# Minibinder mutations at the surface of a Tox-MPTase3 domain

A histidine, the first in an HExxH motif of the kind found in zinc metallopeptidases, marks this site on a Tox-MPTase3 domain-containing protein from Pseudomonadota. The binder is a 66-residue miniprotein. All structures and changes in binding described here come from computation, not experiment.

Target sequence: MQLSDDTAKKFPKMLYYVKINMPQVAEVQKIVNAIQKLAGKTTKETIKNALKWGQGPTITVVKNLRCAGKKAYGCYTWNSNELRVDEKLVRDFEAGKGLVSMKNGKQVYLLGVTILHELTHWADAQDGVDDEVPGDPSNEEGEAYEKGVYGEVLG

Starting binder sequence: EDLLSRFGDSPRDRRFARKWLFLAARLADSGDPAAAAIFARPPSDGPGVEFDEDDEEFRAFVRELD

This is the structural model for those sequences.
């Protein structure tokens, strides 16, 4: 994954996180397998390469991020090479905040969950190169994916 | 509940976000240093989201990963 020079200057802890920590998860089999399972037919090689610094999508920090008119932690625009994350989430991460607490008291960085969630959408778009669900070039992939899993669209 | 909506409105986005949150919590405590580096923090008293880690859907999902 990549950051612009401006983003890297503004958010030094995010830079370390994306440049140093994230590439190491390419060797975490459960993470790579989760991305692949949720994204569909994308290869493990494509996923592992995207986790490398300087390859794959660019993470863009957006002030007051909205996706389909709603506040969001992150978004992916179908077929783009861009993962968008909310600036407040990144600023909280820089301050040592931005944690979600689980029922058992464990805490996880929300920024990491958000980035991997959006990377999963990016990976899903990669397997759609020229041979995906007909009539759904950008907005309908989620509906077709659920149909493929359950045999019908949920909800 | 409001946490999941910040990942998107569709049932698919909420399902993906739930799976990522469960996986992140499990891997943060797994002893894998790469996963710990991106997910783990020392315990804190901050407000949080309750998830049922014994949910069979989650446990099945994790088993399918390895």
């Amino acid at each position: 994954m990549q950051l612009s020079d401006d983003t890297a200057k503004k958010f030094p802890k995010m830079l370390y996180y994306v440049k140093i920590n994230m590439p190491q998860v390419a060797e975490v089999q459960k993470i790579v397998n989760a991305i692949q399972k949720l994204a569909g037919k994308t290869t493990k090689e494509t996923i592992k390469n995207a986790l490398k610094w300087g390859q794959g999508p660019t993470i863009t920090v957006v002030k007051n991020l909205r996706c389909a008119g709603k506040k969001a932690y992150g978004c992916y625009t179908w077929n783009s090479n861009e993962l968008r994350v909310d600036e407040k989430l990144v600023r909280d991460f820089e301050a040592g905040k931005g944690l979600v607490s689980m029922k058992n008291g464990k805490q996880v960085y929300l920024l990491g969950v958000t980035i991997l969630h959006e990377l999963t959408h990016w990976a899903d778009a990669q397997d759609g190169v020229d041979d995906e669900v007909p009539g759904d070039p950008s907005n309908e992939e989620g509906e077709a994916y659920e149909k493929g899993v359950y045999g019908e669209v949920l909800g | 509940e409001d946490l999941l909506s910040r990942f998107g409105d569709s049932p698919r986005d909420r399902r993906f976000a739930r799976k990522w949150l469960f996986l992140a919590a499990r891997l943060a405590d797994s002893g894998d240093p790469a996963a710990a580096a991106i997910f783990a923090r020392p315990p804190s008293d901050g407000p949080g989201v309750e998830f049922d880690e014994d949910d069979e859907e989650f446990r099945a999902f994790v088993r399918e990963l390895d």

That histidine, target His117, touches binder Phe7 and Trp20. Each mutant is made from, and compared with, the incumbent, meaning the best design so far. Mutations are always in the binder, and the residues they contact belong to the target.

## Helices and connecting loops

The first mutant combines Phe51→Ile and Phe61→Met. Phe51, in a loop, rests on target Met102, while Phe61, in helix 4, lies against Ala34, Lys37 and Leu38. The pair ranks lower, and the starting design stays. No reliable bound structure emerges, so lost aromatic packing is only a possible cause.

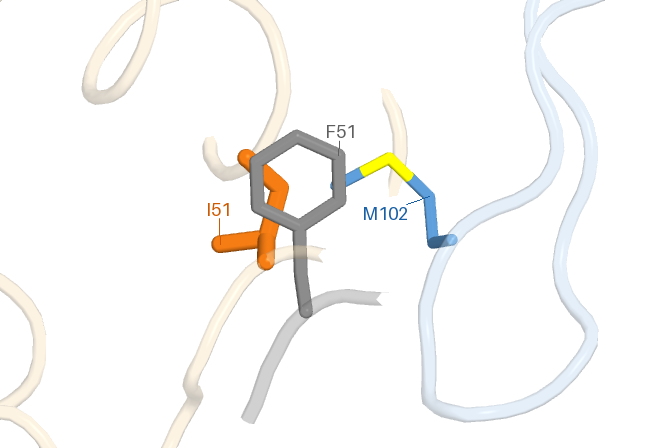
Phe51→Ile beside target Met102, with the old side chain in gray, the new one in orange and the target in blue. Only one of the repeated predictions is pictured each time, with dashes for its possible hydrogen bonds; the text goes by what most predictions agree on, which may be fewer bonds.

Asp9→Leu replaces a loop residue that forms a salt bridge with target Lys70, and Ile38→Ser replaces a helix 3 residue nestled among Tyr17, Asn21, Met22 and Val25. Predicted affinity is far lower. The complex cannot be modelled with confidence, but a small polar serine would plausibly leave the isoleucine's largely nonpolar niche unfilled.

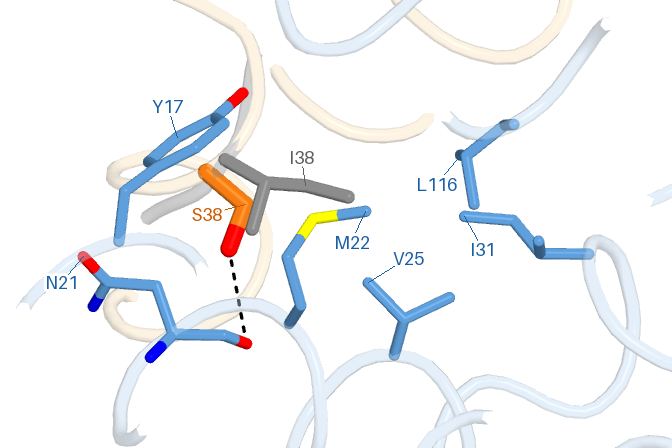
Ile38→Ser with target Tyr17, Asn21, Met22 and Val25.

In helix 2, Ala25→Leu changes a contact with target Met102, and Leu27→Glu changes one with Lys30 and Ile31. The result is a large predicted loss, with the binder's placement uncertain. Crowding by leucine or a charge beside Ile31 could be responsible.

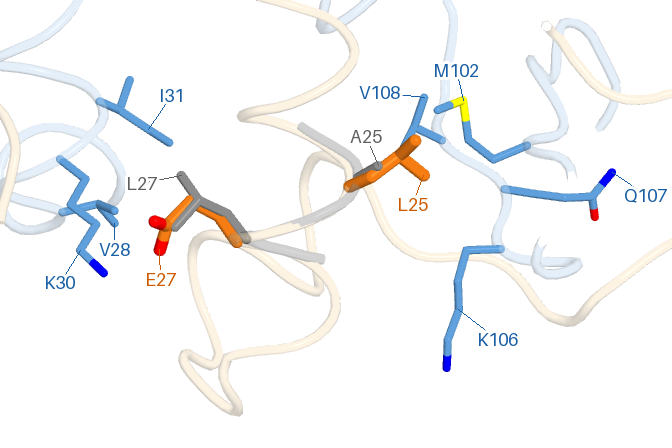
Ala25→Leu and Leu27→Glu with target Lys30, Ile31 and Met102.

Phe16→Tyr comes with Arg41→Ala. Phe16, in helix 2, touches target Leu38, Thr120, His121 and Tyr145; Arg41, in a loop, lies on Leu99 and hydrogen-bonds to Tyr109 and the Gly96 backbone. This mutant is predicted to improve binding and becomes the incumbent. Tyr16 still meets Leu38 and Thr120 and adds a hydrogen bond to the Leu38 backbone, while Ala41 pairs its backbone with that of Gln107. Either new bond may help.

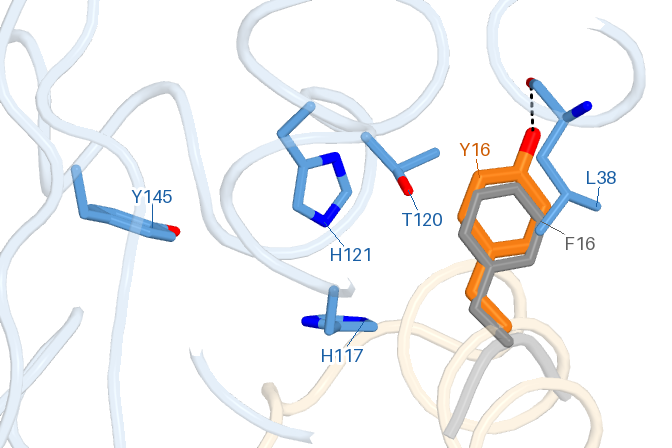
Phe16→Tyr with target Leu38, Thr120, His121 and Tyr145.

Leu27→Thr shortens the side chain lying on target Lys30 and Ile31, and Pro42→Ile alters a loop residue that grazes Gln107 and Tyr109. The mutant ranks worse and is set aside. Ile42 remains peripheral, and Thr27 keeps Lys30 but loses Ile31. As with the earlier glutamate, a polar residue may be a poor cover for that isoleucine.

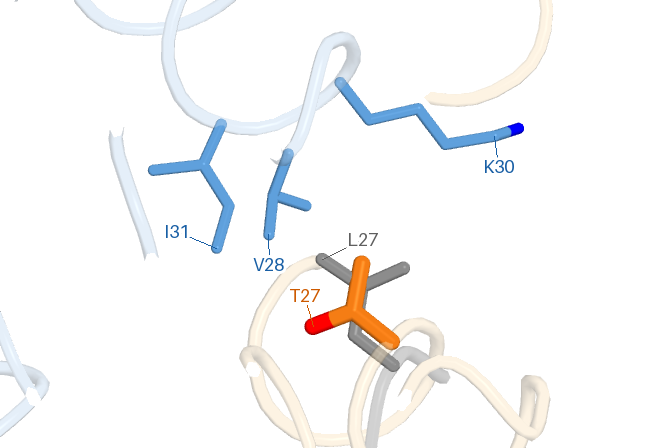
Leu27→Thr with target Val28, Lys30 and Ile31.

Next, Leu21→Glu, Ala24→Met, Asp32→Glu and Asp54→Asn are made together. Leu21, in helix 2, sits on target Val100 and Val113. Nearby Ala24 only brushes Val108 and Val113, as loop residues Asp32 and Asp54 do Val28 and Lys103, respectively. Predicted binding falls steeply, and no dependable pose is found. Burying a carboxylate between valines is one likely cost, although no mutation is tested alone.

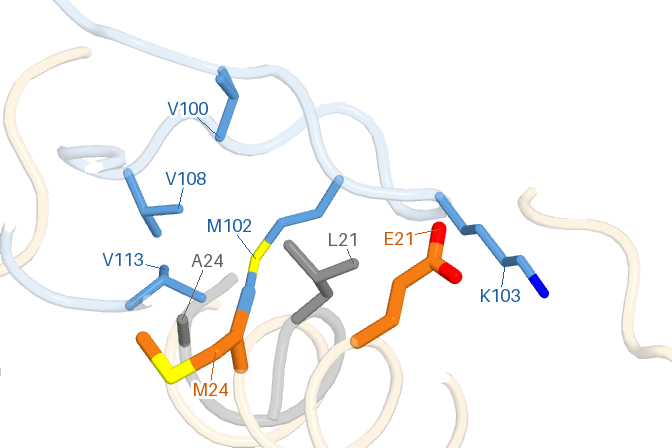
Leu21→Glu and Ala24→Met with target Val100, Val108 and Val113.

## Helix 4, the strand contacts and their neighbours

Glu64→Asp shortens a helix 4 side chain that forms a salt bridge with target Lys37. Predicted affinity is essentially unchanged, and the incumbent keeps Glu64. Aspartate scarcely reaches the lysine, which suggests that this ion pair contributes little.

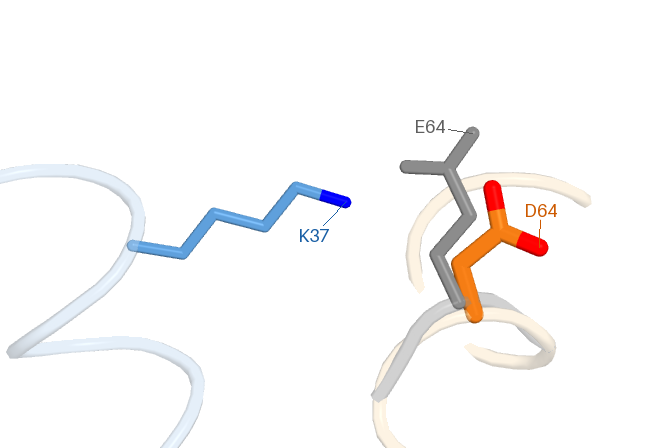
Glu64→Asp beside target Lys37.

Gly48→Val and Val62→Phe enlarge two marginal contacts: loop residue Gly48 skims target Leu99, Ser101 and Gln107, and Val62, in helix 4, skims Lys30. The pair ranks higher and is carried forward. Val48 now rests on Ser101, while Phe62 lies against Lys30 and bonds to it through the binder backbone. Both may help by covering surface that was loosely occupied.

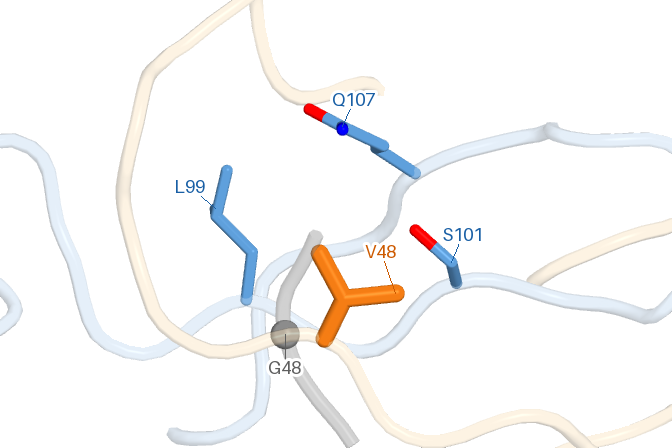
Gly48→Val with target Leu99, Ser101 and Gln107.

Phe22→Gln changes a helix 2 residue with no consistent target contact. It gives a predicted gain and joins the incumbent. Gln22 barely reaches target Met102, so its own contacts do not explain the result. The effect may be indirect, since backbone pairing with target Ser101 shifts, with binder Pro47 gaining a bond and Phe51 losing one.

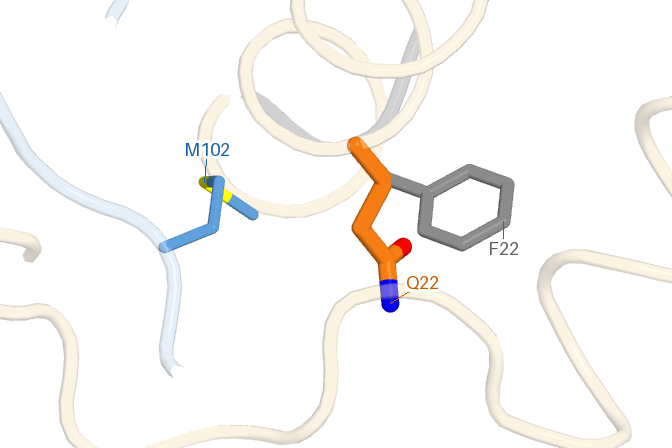
Phe22→Gln near target Met102.

Another mutant carries Asp9→Met, Ser10→Arg, Leu23→Pro and Pro42→Gln. Asp9 pairs with target Lys70, and Ser10 has no stable partner. Leu23 lightly touches Lys30 and Ala34, and Pro42 lightly touches Leu99, Gln107 and Tyr109. The set is predicted to impair binding severely and yields no trustworthy complex. Proline within helix 2 is a reasonable suspect, because it lacks the amide hydrogen that helical bonding needs.

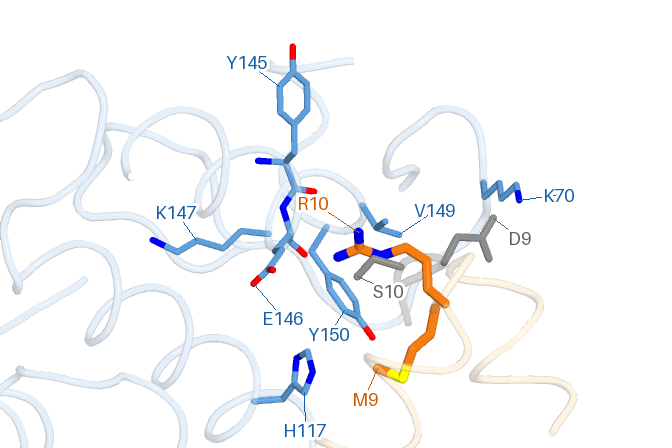
Ser10→Arg and Asp9→Met, laid onto the earlier design's pose, with target Lys70, His117 and Glu146.

Asp9→Ser, Ala41→Gly, Phe51→Leu and Asp66→Asn all fall in loops. Asp9 and Asp66 form salt bridges with target Lys70 and Lys30, respectively; Ala41 lies along Leu99 and Gln107 to Tyr109; Phe51 covers Met102. Predicted affinity is higher, and all four are adopted. Both salt bridges vanish and Gly41 largely withdraws, but Ser9 still touches Lys70. Leu51 keeps Met102 and pairs with the Lys103 backbone, and binder Asp13 gains a bond to the Gly155 backbone. Credit cannot be divided, though neither salt bridge nor a ring at position 51 appears essential.

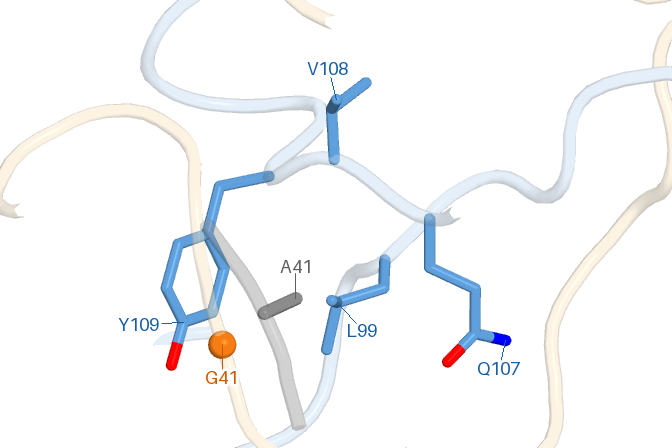
Ala41→Gly with target Leu99, Gln107, Val108 and Tyr109.

## The hydrophobic groove and its flanks

Trp20→Met alters the helix 2 residue that sits among target Ile31, Ala34, Ile35, Leu38, Leu116 and His117 and hydrogen-bonds to Thr120. The mutant ranks lower and is not kept. Methionine reaches only Val113 and Leu116. This single mutation suggests that the groove favors the indole's breadth and hydrogen-bond donor over a slender nonpolar chain.

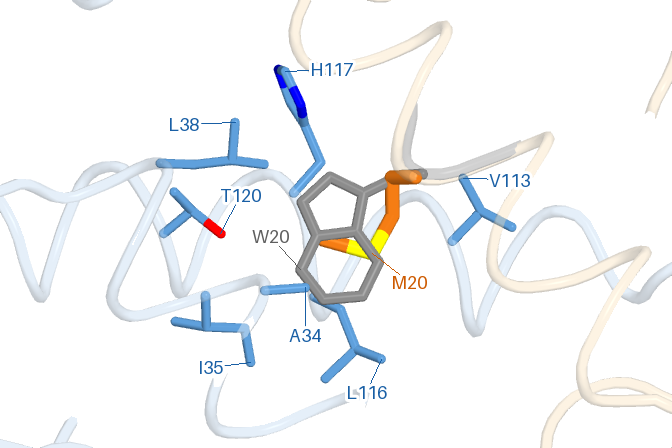
Trp20→Met with target Leu38, Val113, Leu116, His117 and Thr120.

Phe39→Lys is paired with Glu53→Gln. Phe39, in helix 3, contacts target Ile31 and Leu116 and shares backbone bonding with Tyr109; loop residue Glu53 bonds to Asn104 and forms a salt bridge with Lys106. A large predicted loss follows. Lys39 merely grazes Gln107 and Tyr109, and binder Ile38 takes over the backbone pairing. Gln53 keeps Asn104 and touches Met102 but loses Lys106. Vacating the hydrophobic site probably matters, though the lost ion pair may too.

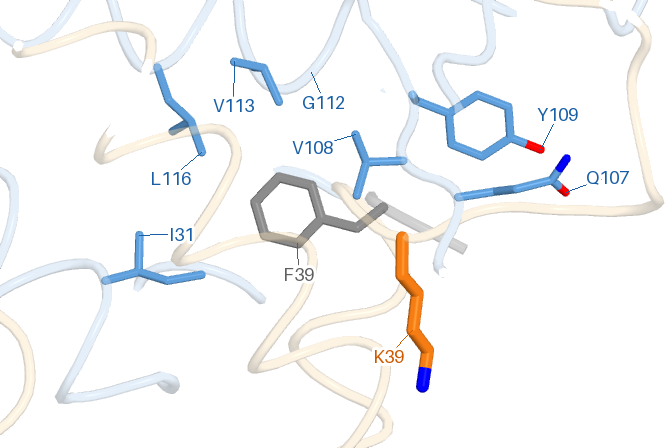
Phe39→Lys with target Ile31, Gln107, Tyr109 and Leu116.

Arg12→Tyr replaces a helix 2 residue that pairs with target Asp124 but lies near the like charge of Lys147. With it, Phe61→Ser removes the ring on Ala34, Lys37 and Leu38. The mutant ranks far worse. Tyr12 settles on the stretch from Gly151 to Leu154, Ser61 retains only Lys37, and binder Tyr16 loses its bond to Leu38. The new tyrosine contacts apparently cannot offset these losses.

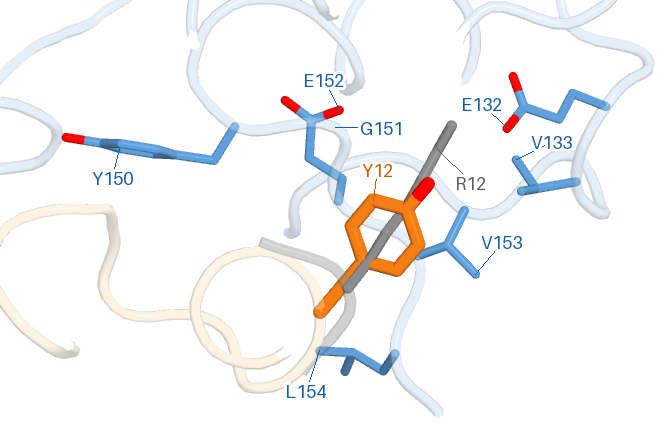
Arg12→Tyr with target Gly151, Glu152, Val153 and Leu154.

Arg6→Gln, Ala24→Phe, Leu51→Gln and Phe61→Asn span the interface. Arg6, in helix 1, lies on target Lys71 and Tyr73 and pairs with the Tyr73 backbone. Ala24 touches Val108, Leu51 covers Met102, and Phe61 spans Ala34, Lys37 and Leu38. Predicted affinity drops sharply, leaving the binding geometry unresolved. Phenylalanine may be too bulky at position 24, and amides may suit the nonpolar contacts at 51 and 61 poorly.

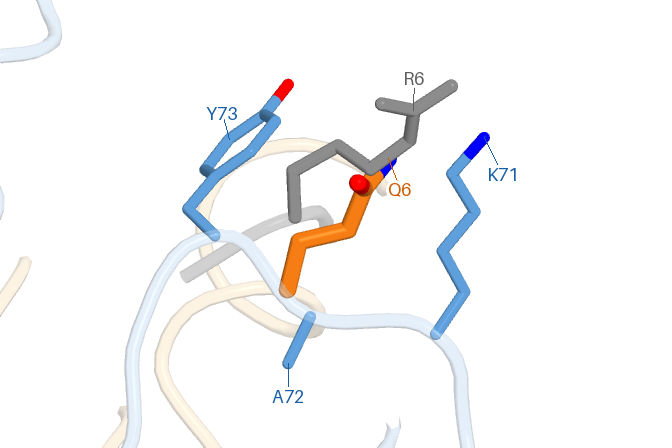
Arg6→Gln with target Lys71, Ala72 and Tyr73.

Arg6→Phe changes the same contact with target Lys71 and Tyr73, while Phe39→Leu trims the side chain on Ile31 and Leu116. Together they are predicted to impair binding, and the incumbent stands. Phe6 preserves the arginine's contacts and adds Ala72. Leu39 keeps its backbone bond to Tyr109 but loses both nonpolar partners, making insufficient reach the likelier explanation.

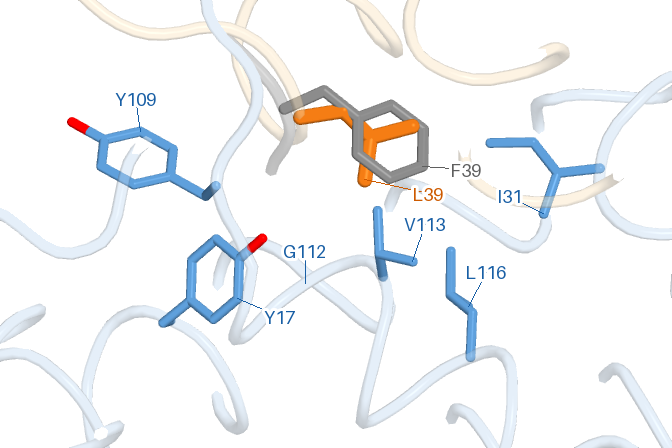
Phe39→Leu with target Ile31, Tyr109 and Leu116.

Arg6→Asn places a shorter residue at the target's Lys71 and Tyr73, and Asn66→His alters a terminal residue that brushes Gln29, Lys30 and Asn33. This mutant ranks lower and is dropped. His66 stays peripheral, while Asn6 holds Tyr73 but loses Lys71. Reduced coverage may contribute, though binder Asp13 also loses its contact with Gly155.

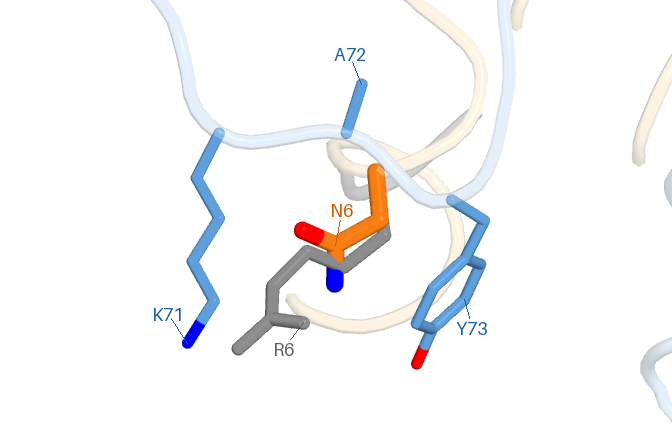
Arg6→Asn with target Lys71, Ala72 and Tyr73.

## The assembled interface

The best design overall is the incumbent, which carries Asp9→Ser, Phe16→Tyr, Phe22→Gln, Arg41→Gly, Gly48→Val, Phe51→Leu, Val62→Phe and Asp66→Asn. It ranks far higher than the starting binder, and its interface is predicted with confidence.

Final binder sequence: EDLLSRFGSSPRDRRYARKWLQLAARLADSGDPAAAAIFAGPPSDGPVVELDEDDEEFRAFFRELN

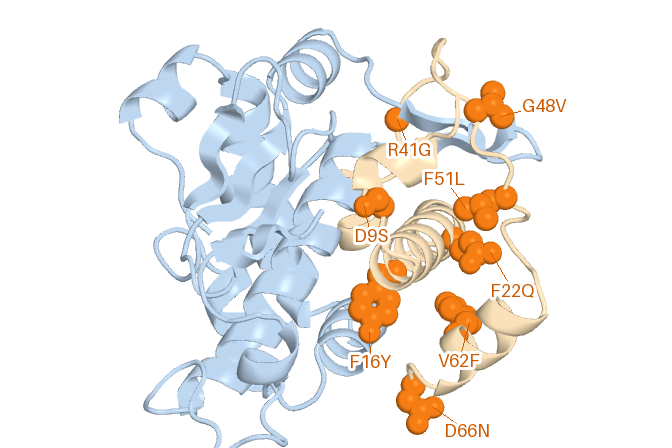
The whole final complex, with the target in pale blue, the binder in pale orange and side chains that differ from the start as orange spheres.

The predictions favor large nonpolar side chains against the target's helices. Binder Trp20 fills the groove and bonds to target Thr120, the clearest preference because it is tested alone. Combined mutants point to phenylalanine at 39 for target Ile31 and Leu116, phenylalanine at 61 for Ala34 and Leu38, and aliphatic residues at 21, 27 and 38. Binder Phe7, which also meets His117, is never varied.

Around this core, the favored design has a tyrosine at 16 that bonds to the target Leu38 backbone, and a loop from 47 to 51 that pairs with the backbone at target Ser101 and Lys103 while covering Met102. It retains binder Arg6, Arg12 and Glu53, whereas salt bridges from positions 9, 64 and 66 appear dispensable. The predictions argue against shrinking the aromatic anchors, putting charged or polar groups in nonpolar contacts, enlarging binder Ala24 or Ala25, and placing proline in helix 2, although most of these cautions rest on mutants with several changes.